Reshaping a minibinder against a phage protein

The surface that this minibinder covered on its target, a phage protein, consisted of two helical stretches and the loop between them. One stretch offered an arginine, a methionine and an aspartate. The loop presented a tyrosine and backbone groups available for hydrogen bonding, and the other stretch added a leucine among histidines and charged residues.

Target sequence: MNKKRQLLQQVKVVIHKLEKDYVKDINSGILQLIYKRYKKALEILENNEDIKGITIVGGVRAYMDSYNDYPHALLEELHKAETIIKELINR

Starting binder, 89 residues: MSEVLEKAKKAKSKKEAFKIAIDYLKEEVKDKKVLNQAIEILKNAEKKKDAQKAVKKMMKIADKNGLDNSLYYPFAQIYFIIKIAMKKN

Folding the sequences together gives this model.
């Protein structure tokens, strides 16, 4: 499976987790920002647009900067997606 | 669940769990300055029992030394290890 397909699948996992487990939190603040970036990433990937437009890197940092308690499961899924896009862009 | 968190959960003592955290920092932090300061912060966290403040300090030191994006998730792992360790005797 190529990295682009892997990224698409992981972006979907993050969106699903946010919509299922954070349904109220994604309406404002830092989780809304993260959610919007992942929705845009999904659009870019599904429309086969330039992946340089994907701006999900920094989500783990943004969460850790904004919150005092860290949810391991969410941070793990964000980290997985950020790792894949970094590999794609860094050649 | 990450491998390092599984190790920390199985640790027999608070001291063993903090040793696991130190070893993880040595694996993940390549810069000697940042590593030495992170280990010092971790040792102080054992005394002060504050995982959140410890990790925030580590993030500030990494940022000051230009080592920012790759260390945030490892520092989240340190946060979880400290929380696990504080529940042990």
């Amino acid at each position: 499976m190529n990295k682009k397909r892997q990224l698409l699948q992981q972006v979907k996992v993050v969106i699903h987790k946010l919509e299922k487990d954070y349904v109220k939190d994604i309406n404002s603040g830092i989780l809304q920002l993260i959610y919007k970036r992942y929705k845009k990433a999904l659009e870019i990937l599904e429309n086969n647009e330039d992946i340089k437009g994907i701006t999900i890197v920094g989500g783990v940092r943004a969460y850790m900067d904004s919150y005092n308690d860290y949810p391991h499961a969410l941070l793990e899924e964000l980290h997985k997606a950020e790792t894949i896009i970094k590999e794609l862009i860094n050649r | 669940m990450s491998e390092v968190l599984e190790k920390a959960k199985k640790a027999k003592s608070k001291k063993e769990a903090f040793k696991i955290a130190i070893d993880y920092l040595k694996e993940e932090v390549k810069d000697k300055k940042v590593l030495n300061q992170a280990i010092e912060i971790l040792k102080n966290a054992e005394k002060k029992k504050d995982a959140q403040k410890a990790v925030k300090k580590m993030m500030k030191i990494a940022d000051k030394n230009g080592l920012d994006n790759s260390l945030y998730y490892p520092f989240a792992q340190i946060y979880f290890i400290i929380k696990i360790a504080m529940k042990k005797n």

Nothing here was measured; every structure and every effect on binding was predicted.

The starting binder used mainly its fourth and fifth helices. Its Met59, Tyr72 and Ala76 gathered around target Met64, while its Asp63 and Tyr72 held target Arg61. Binder Tyr73 lay against target Glu76 and His79, and binder Tyr79 and Phe80 met target Tyr70. A script made each candidate by changing the baseline, meaning the best design up to that point.

Swapped into the starting design, the F75I change did not appreciably alter predicted binding. Phe75, on the binder's fifth helix, had only grazed target Met64, whereas the branched isoleucine settled against it. Elsewhere, binder Gln52 moved its hydrogen bond from target Asn68 to Tyr70, and binder Tyr72 lost its bond to target Arg61. Gains and losses may have cancelled, and Phe75 stayed.

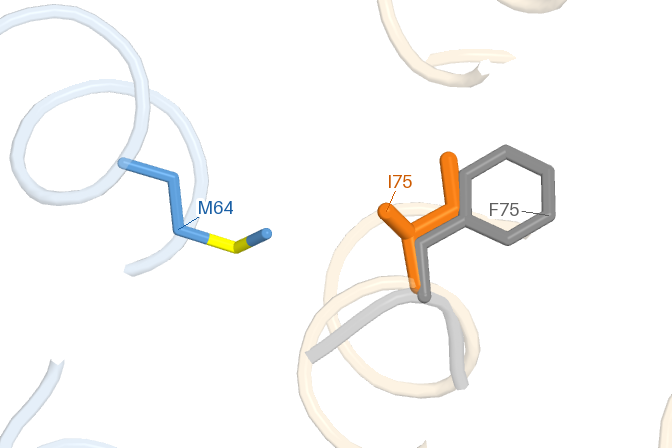
The F75I change beside target Met64, with the old side chain in gray, the new one in orange and the target in blue. The close-ups each come from a single predicted structure, whose polar contacts are dashed; the text goes by what most predictions agree on, which may be fewer bonds.

Introducing F80W into the binder increased its predicted affinity. Phe80, on the fifth helix, had rested on target Tyr70 and His72. Tryptophan kept those contacts, reached target Pro71 and Leu75, and hydrogen bonded to the backbone of target Tyr70. Its larger ring and its NH donor, which phenylalanine lacks, probably both suited this junction of loop and helix. This candidate became the baseline.

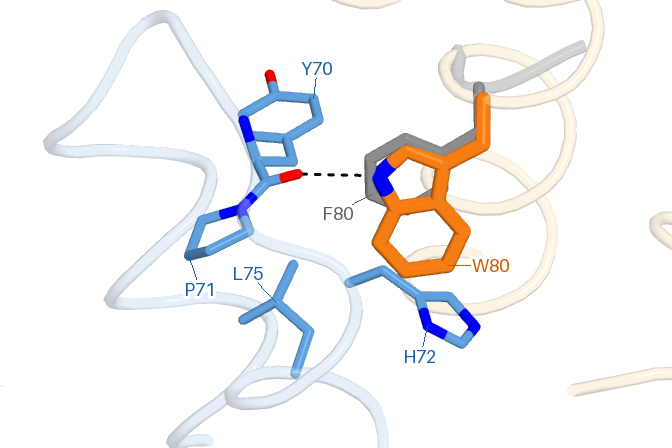
The F80W change with target Tyr70, Pro71, His72 and Leu75.

The A76L, Y79L and W80S variant was predicted to be a far weaker binder than the baseline, and it could not be placed reliably on the target. All three changes fell on the fifth helix, where Ala76 had touched target Met64, Tyr79 had bonded to target Asp69, and Trp80 had covered target Tyr70 and its neighbors. Lost rings or crowding at binder position 76 could have been responsible. None of the changes was kept.

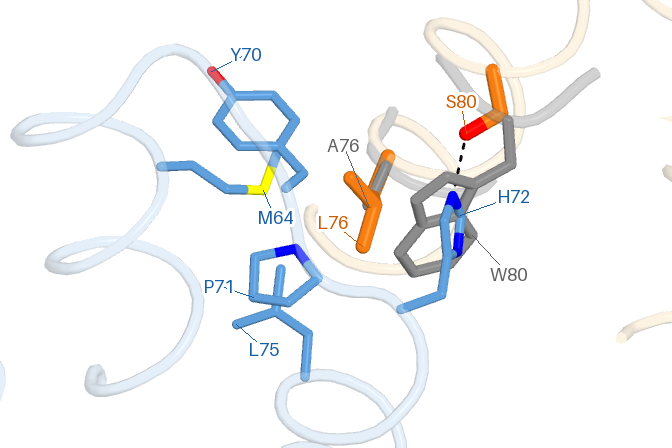
The A76L and W80S changes with target Met64, Tyr70, His72 and Leu75.

According to the prediction, E28K probably did not alter affinity. Position 28 sat on the binder's second helix, and neither glutamate nor lysine made lasting contact with the target, which may be why reversing the charge mattered so little. The baseline stood.

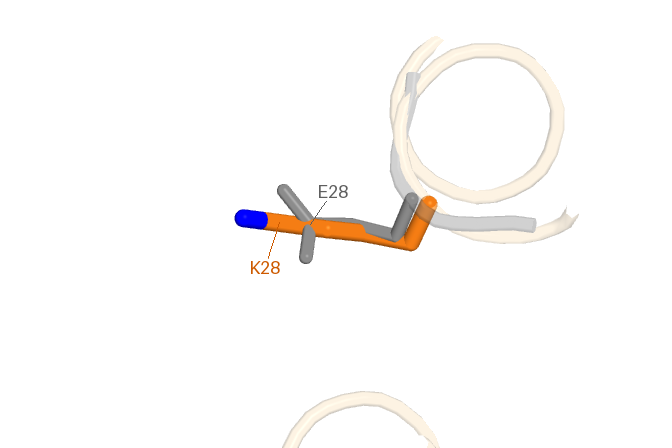
The E28K change, with no target residue near enough to draw.

Here is what D63P, N69Q and Y79S did to the binder: they sharply lowered its computed affinity. Proline removed binder Asp63's salt bridge to target Arg61 and may have strained the fourth helix. Glutamine lost the hydrogen bond that Asn69, in a binder loop, had made to the same arginine. Binder Ser79 still touched target Tyr70 but no longer bonded to target Asp69. These losses could not be weighed separately, and the candidate was dropped.

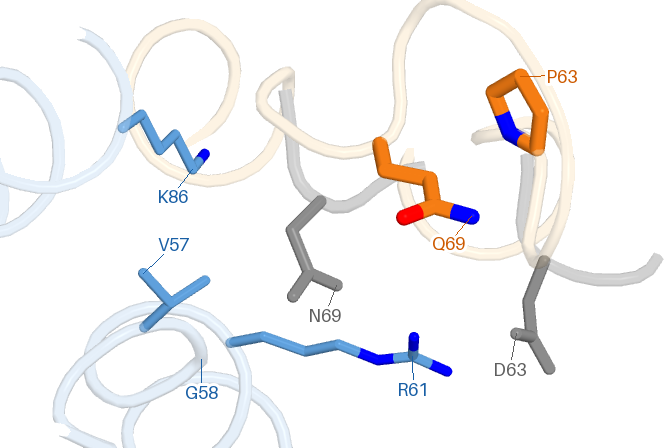
The N69Q and D63P changes with target Val57, Gly58, Arg61 and Lys86.

For the candidate carrying M59A, Y72A and Y73W, the predicted verdict was more stable binding. Both alanines gave up contact with target Met64, and binder position 72 lost its hydrogen bond to target Arg61 while still touching it. Binder Trp73 lay on target Leu75, Glu76 and His79, as the tyrosine had in the baseline. Its broader ring may have covered that helix better, though this candidate alone could not assign the credit. All three changes entered the baseline.

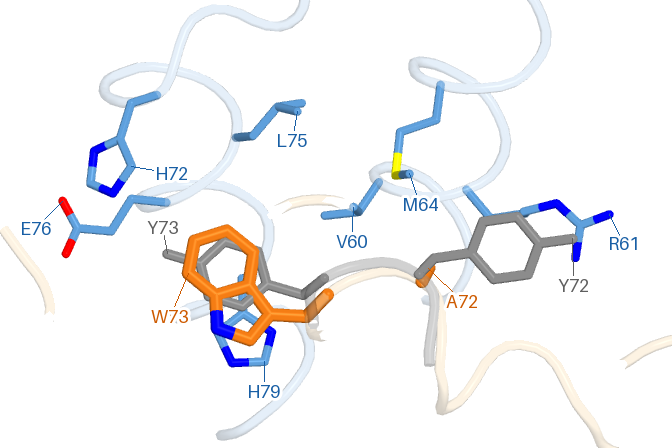
The Y73W and Y72A changes with target Arg61, Met64, Leu75, Glu76 and His79.

Made in this new baseline, the A72Y change impaired predicted binding. The restored tyrosine leaned on target Arg61, as alanine had, without regaining its hydrogen bond. The arginine's salt bridge shifted from binder Asp63 to binder Asp68, and binder Gln52 and Val55 lost their packing against target Tyr70. In this setting the larger ring seemed to unsettle the surrounding interface, so Ala72 stayed.

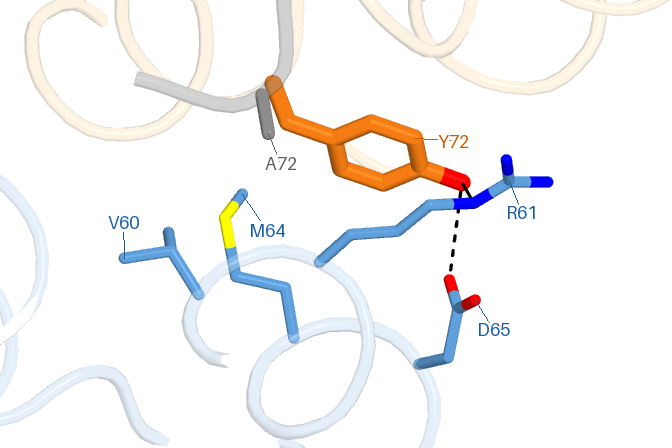
The A72Y change with target Val60, Arg61, Met64 and Asp65.

Introducing W73D, Y79F and W80Q greatly decreased predicted affinity and left no trustworthy bound structure. Both binder tryptophans had lain against target Leu75, and smaller polar side chains would be expected to cover it poorly. Binder Asp73 might also have been repelled by target Glu76, while binder Phe79 lacked the hydroxyl for a bond to the backbone of target Tyr70. The baseline was unchanged.

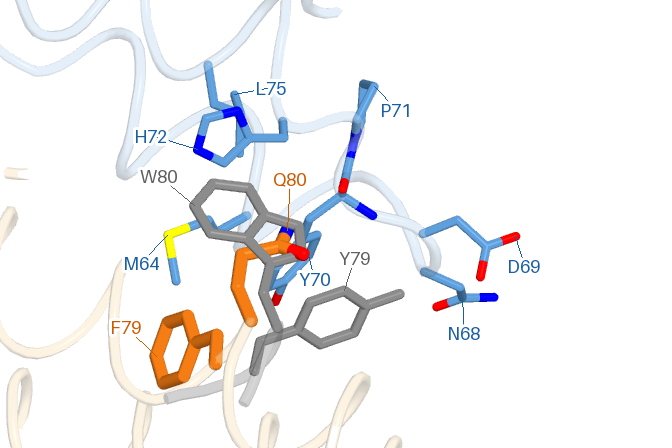
The W80Q and Y79F changes, laid onto the earlier design's pose, with target Asp69, Tyr70, His72 and Leu75.

The L5F, A59K and A72R variant was about equal to the baseline in modelled binding. Phe5, on the binder's first helix, met target His72 more fully than leucine had. Binder Lys59 bonded to target Tyr70 and the backbone of target Met64, and binder Arg72 formed a salt bridge with target Asp65. However, it also brought positive charge close to target Arg61, which again traded binder Asp63 for Asp68. Repulsion and the cost of burying charges may have offset the new contacts, and the changes were set aside.

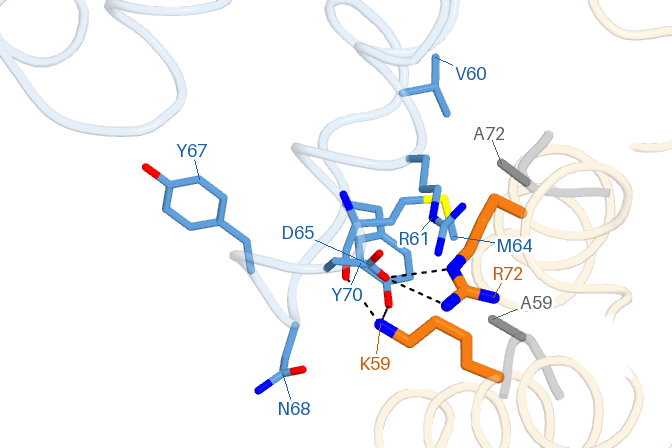
The A72R and A59K changes with target Arg61, Met64, Asp65 and Tyr70.

As modelled, A59M, L71K and A72Y together probably boosted affinity. Binder Met59 reached target Met64 and Asp65, which alanine had not, and binder Tyr72 recovered its hydrogen bond to target Arg61. Binder Lys56 regained bonds to the target backbone, while Lys71, in a binder loop, only brushed target Lys86. Since A72Y alone had fared worse, the tyrosine's value seemed to depend on its company, plausibly Met59, although a role for Lys71 could not be excluded. This candidate became the baseline.

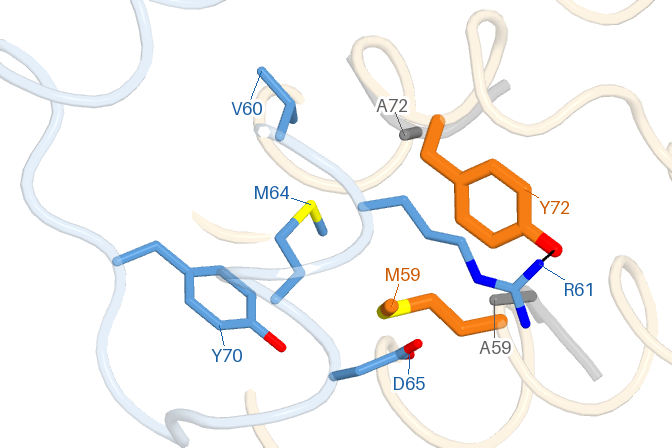
The A72Y and A59M changes with target Arg61, Met64, Asp65 and Tyr70.

What M59L, Y72D and A76W did was cut predicted affinity steeply, with no dependable bound arrangement emerging. Binder Met59 and Ala76 had both sat against target Met64, and a tryptophan may not have fitted in the alanine's space. Aspartate at binder position 72 offered a charge complementary to target Arg61 but removed the ring that had lain against it. The candidate was discarded.

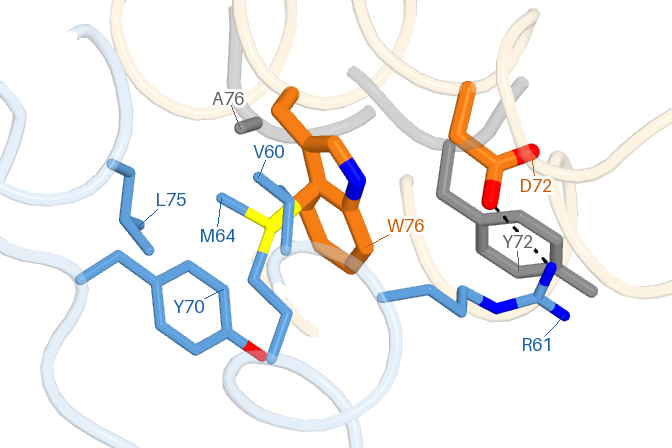
The A76W and Y72D changes with target Arg61, Met64, Tyr70 and Leu75.

For the D63V change, the computed verdict was neutral for binding. Valine, on the binder's fourth helix, gave up the salt bridge to target Arg61 and scarcely reached it, and binder Tyr72 lost its hydrogen bond there too. These polar links apparently added little on balance, as can happen where water competes for them. Asp63 was retained.

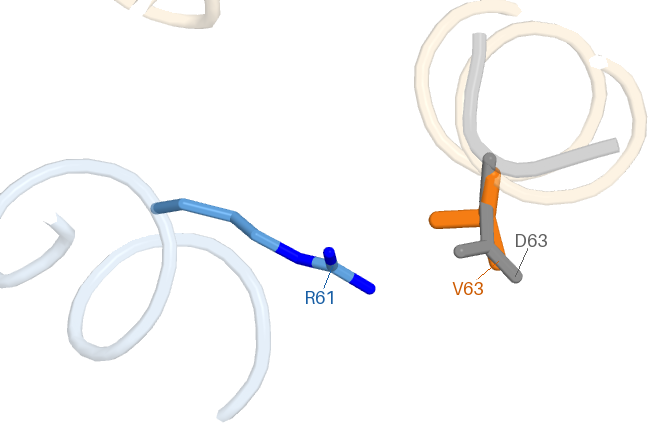
The D63V change beside target Arg61.

Swapped into the baseline, M59I, S70Q and Y72Q severely impaired predicted binding. Binder Ile59 only skimmed target Met64, and binder Gln72 kept a hydrogen bond to target Arg61 without the ring's packing. In the binder's loop, Gln70 bonded to target Thr83, where serine had bonded to target Lys86. Binder Lys56 also lost bonds to the target backbone. Looser packing around target Arg61 and Met64 was a plausible cause, and the baseline held.

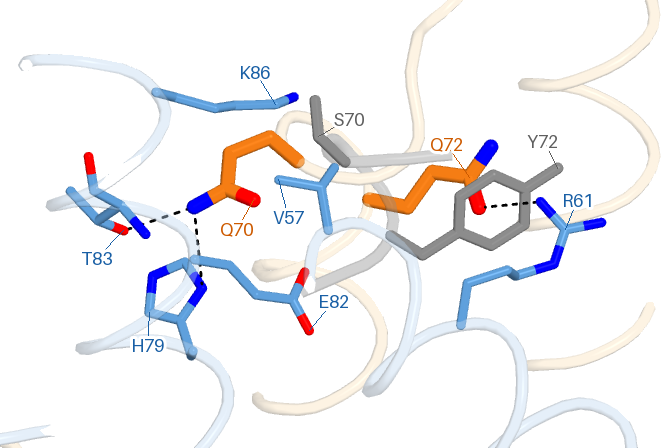
The S70Q and Y72Q changes with target Arg61, Glu82, Thr83 and Lys86.

Introducing K71D, W73D and W80Q decreased expected affinity by a wide margin, and the binder's position on the target became uncertain. Binder Lys71 had made only glancing contact with target Lys86, so the likelier cause was losing the tryptophans, which together had covered target Tyr70, His72, Leu75, Glu76 and His79. Nothing was carried forward.

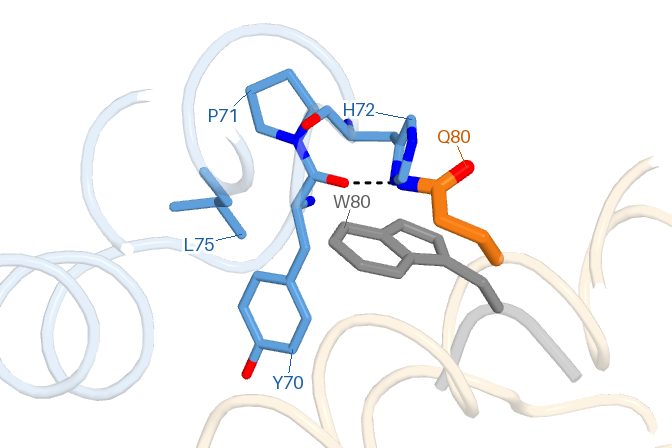
The W80Q change with target Tyr70, Pro71, His72 and Leu75.

The L5Q, Q52N and S70T variant was modelled as a much weaker binder than the baseline. Binder Gln5 gained a hydrogen bond to target His72, binder Asn52 gained one to the backbone of target Asn68, and binder Thr70 kept serine's bond to target Lys86. Packing was lost between binder Lys56 and target Asn68, and between binder Asn69 and target Arg61, but the contacts did not explain so large a drop. The changes were rejected.

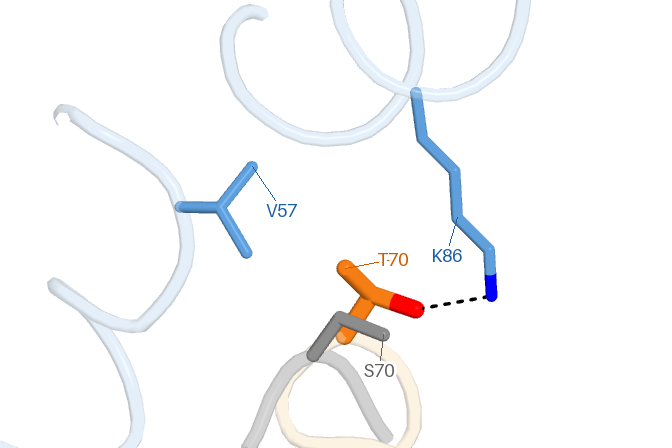
The S70T change with target Val57 and Lys86.

By prediction, L5I, Q52N and K56Y probably lowered affinity. Binder Ile5 stayed at the fringe of target His72, and binder Asn52 exchanged packing on target Asn68 for a bond to its backbone. Lys56, on the binder's fourth helix, had bonded to the backbone of target Met64, Asp65 and Tyr67, whereas tyrosine found no stable contact. A lysine's charged tip suits the exposed carbonyls at a helix end, so its loss may have mattered most. The baseline remained.

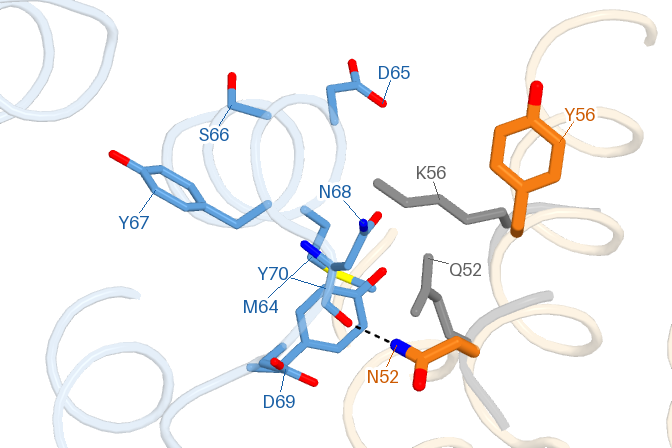
The K56Y and Q52N changes with target Met64, Asp65, Tyr67 and Asn68.

The best design overall was the candidate made by A59M, L71K and A72Y. Because two of those changes restored starting residues, it differed from the start only by L71K, Y73W and F80W. It was predicted to bind far better than the start, with a confidently modelled interface.

Final binder: MSEVLEKAKKAKSKKEAFKIAIDYLKEEVKDKKVLNQAIEILKNAEKKKDAQKAVKKMMKIADKNGLDNSKYWPFAQIYWIIKIAMKKN

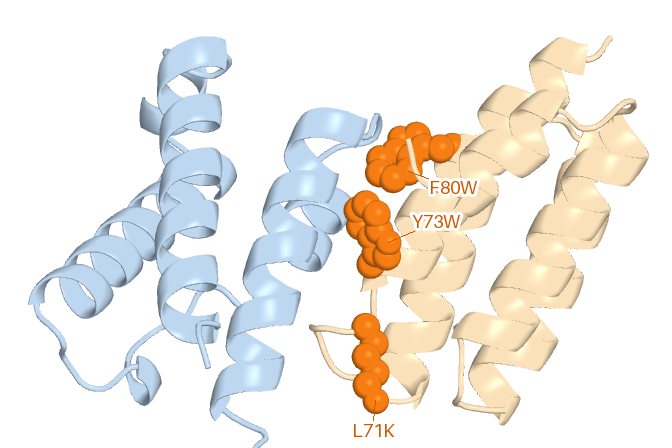
The whole final complex, with the target in pale blue, the binder in pale orange and side chains that differ from the start as orange spheres.

Against this target, the predictions favored large aromatic side chains along the binder's fifth helix. The clearest case was Trp80, which helped as a single change, covering target Tyr70, His72 and Leu75 and bonding to the loop backbone. Binder Trp73 over target Leu75, Glu76 and His79, and binder Tyr79 at target Asp69 and Tyr70, were supported only by combined changes. The same held for a small Ala76 and a flexible Met59 facing target Met64, and for binder Lys56 donating hydrogen bonds to the target backbone. Binder Tyr72 suited target Arg61 alongside Met59 and Lys71, though alanine did better without them, and the salt bridge from binder Asp63 appeared dispensable.

The predictions disfavored combinations that replaced the tryptophans with smaller polar residues, enlarged Ala76, put proline in the fourth helix, shortened Gln52 or removed Lys56. Extra hydrogen bonds were no guarantee of progress, and the best predicted binding came where they accompanied broad, close packing.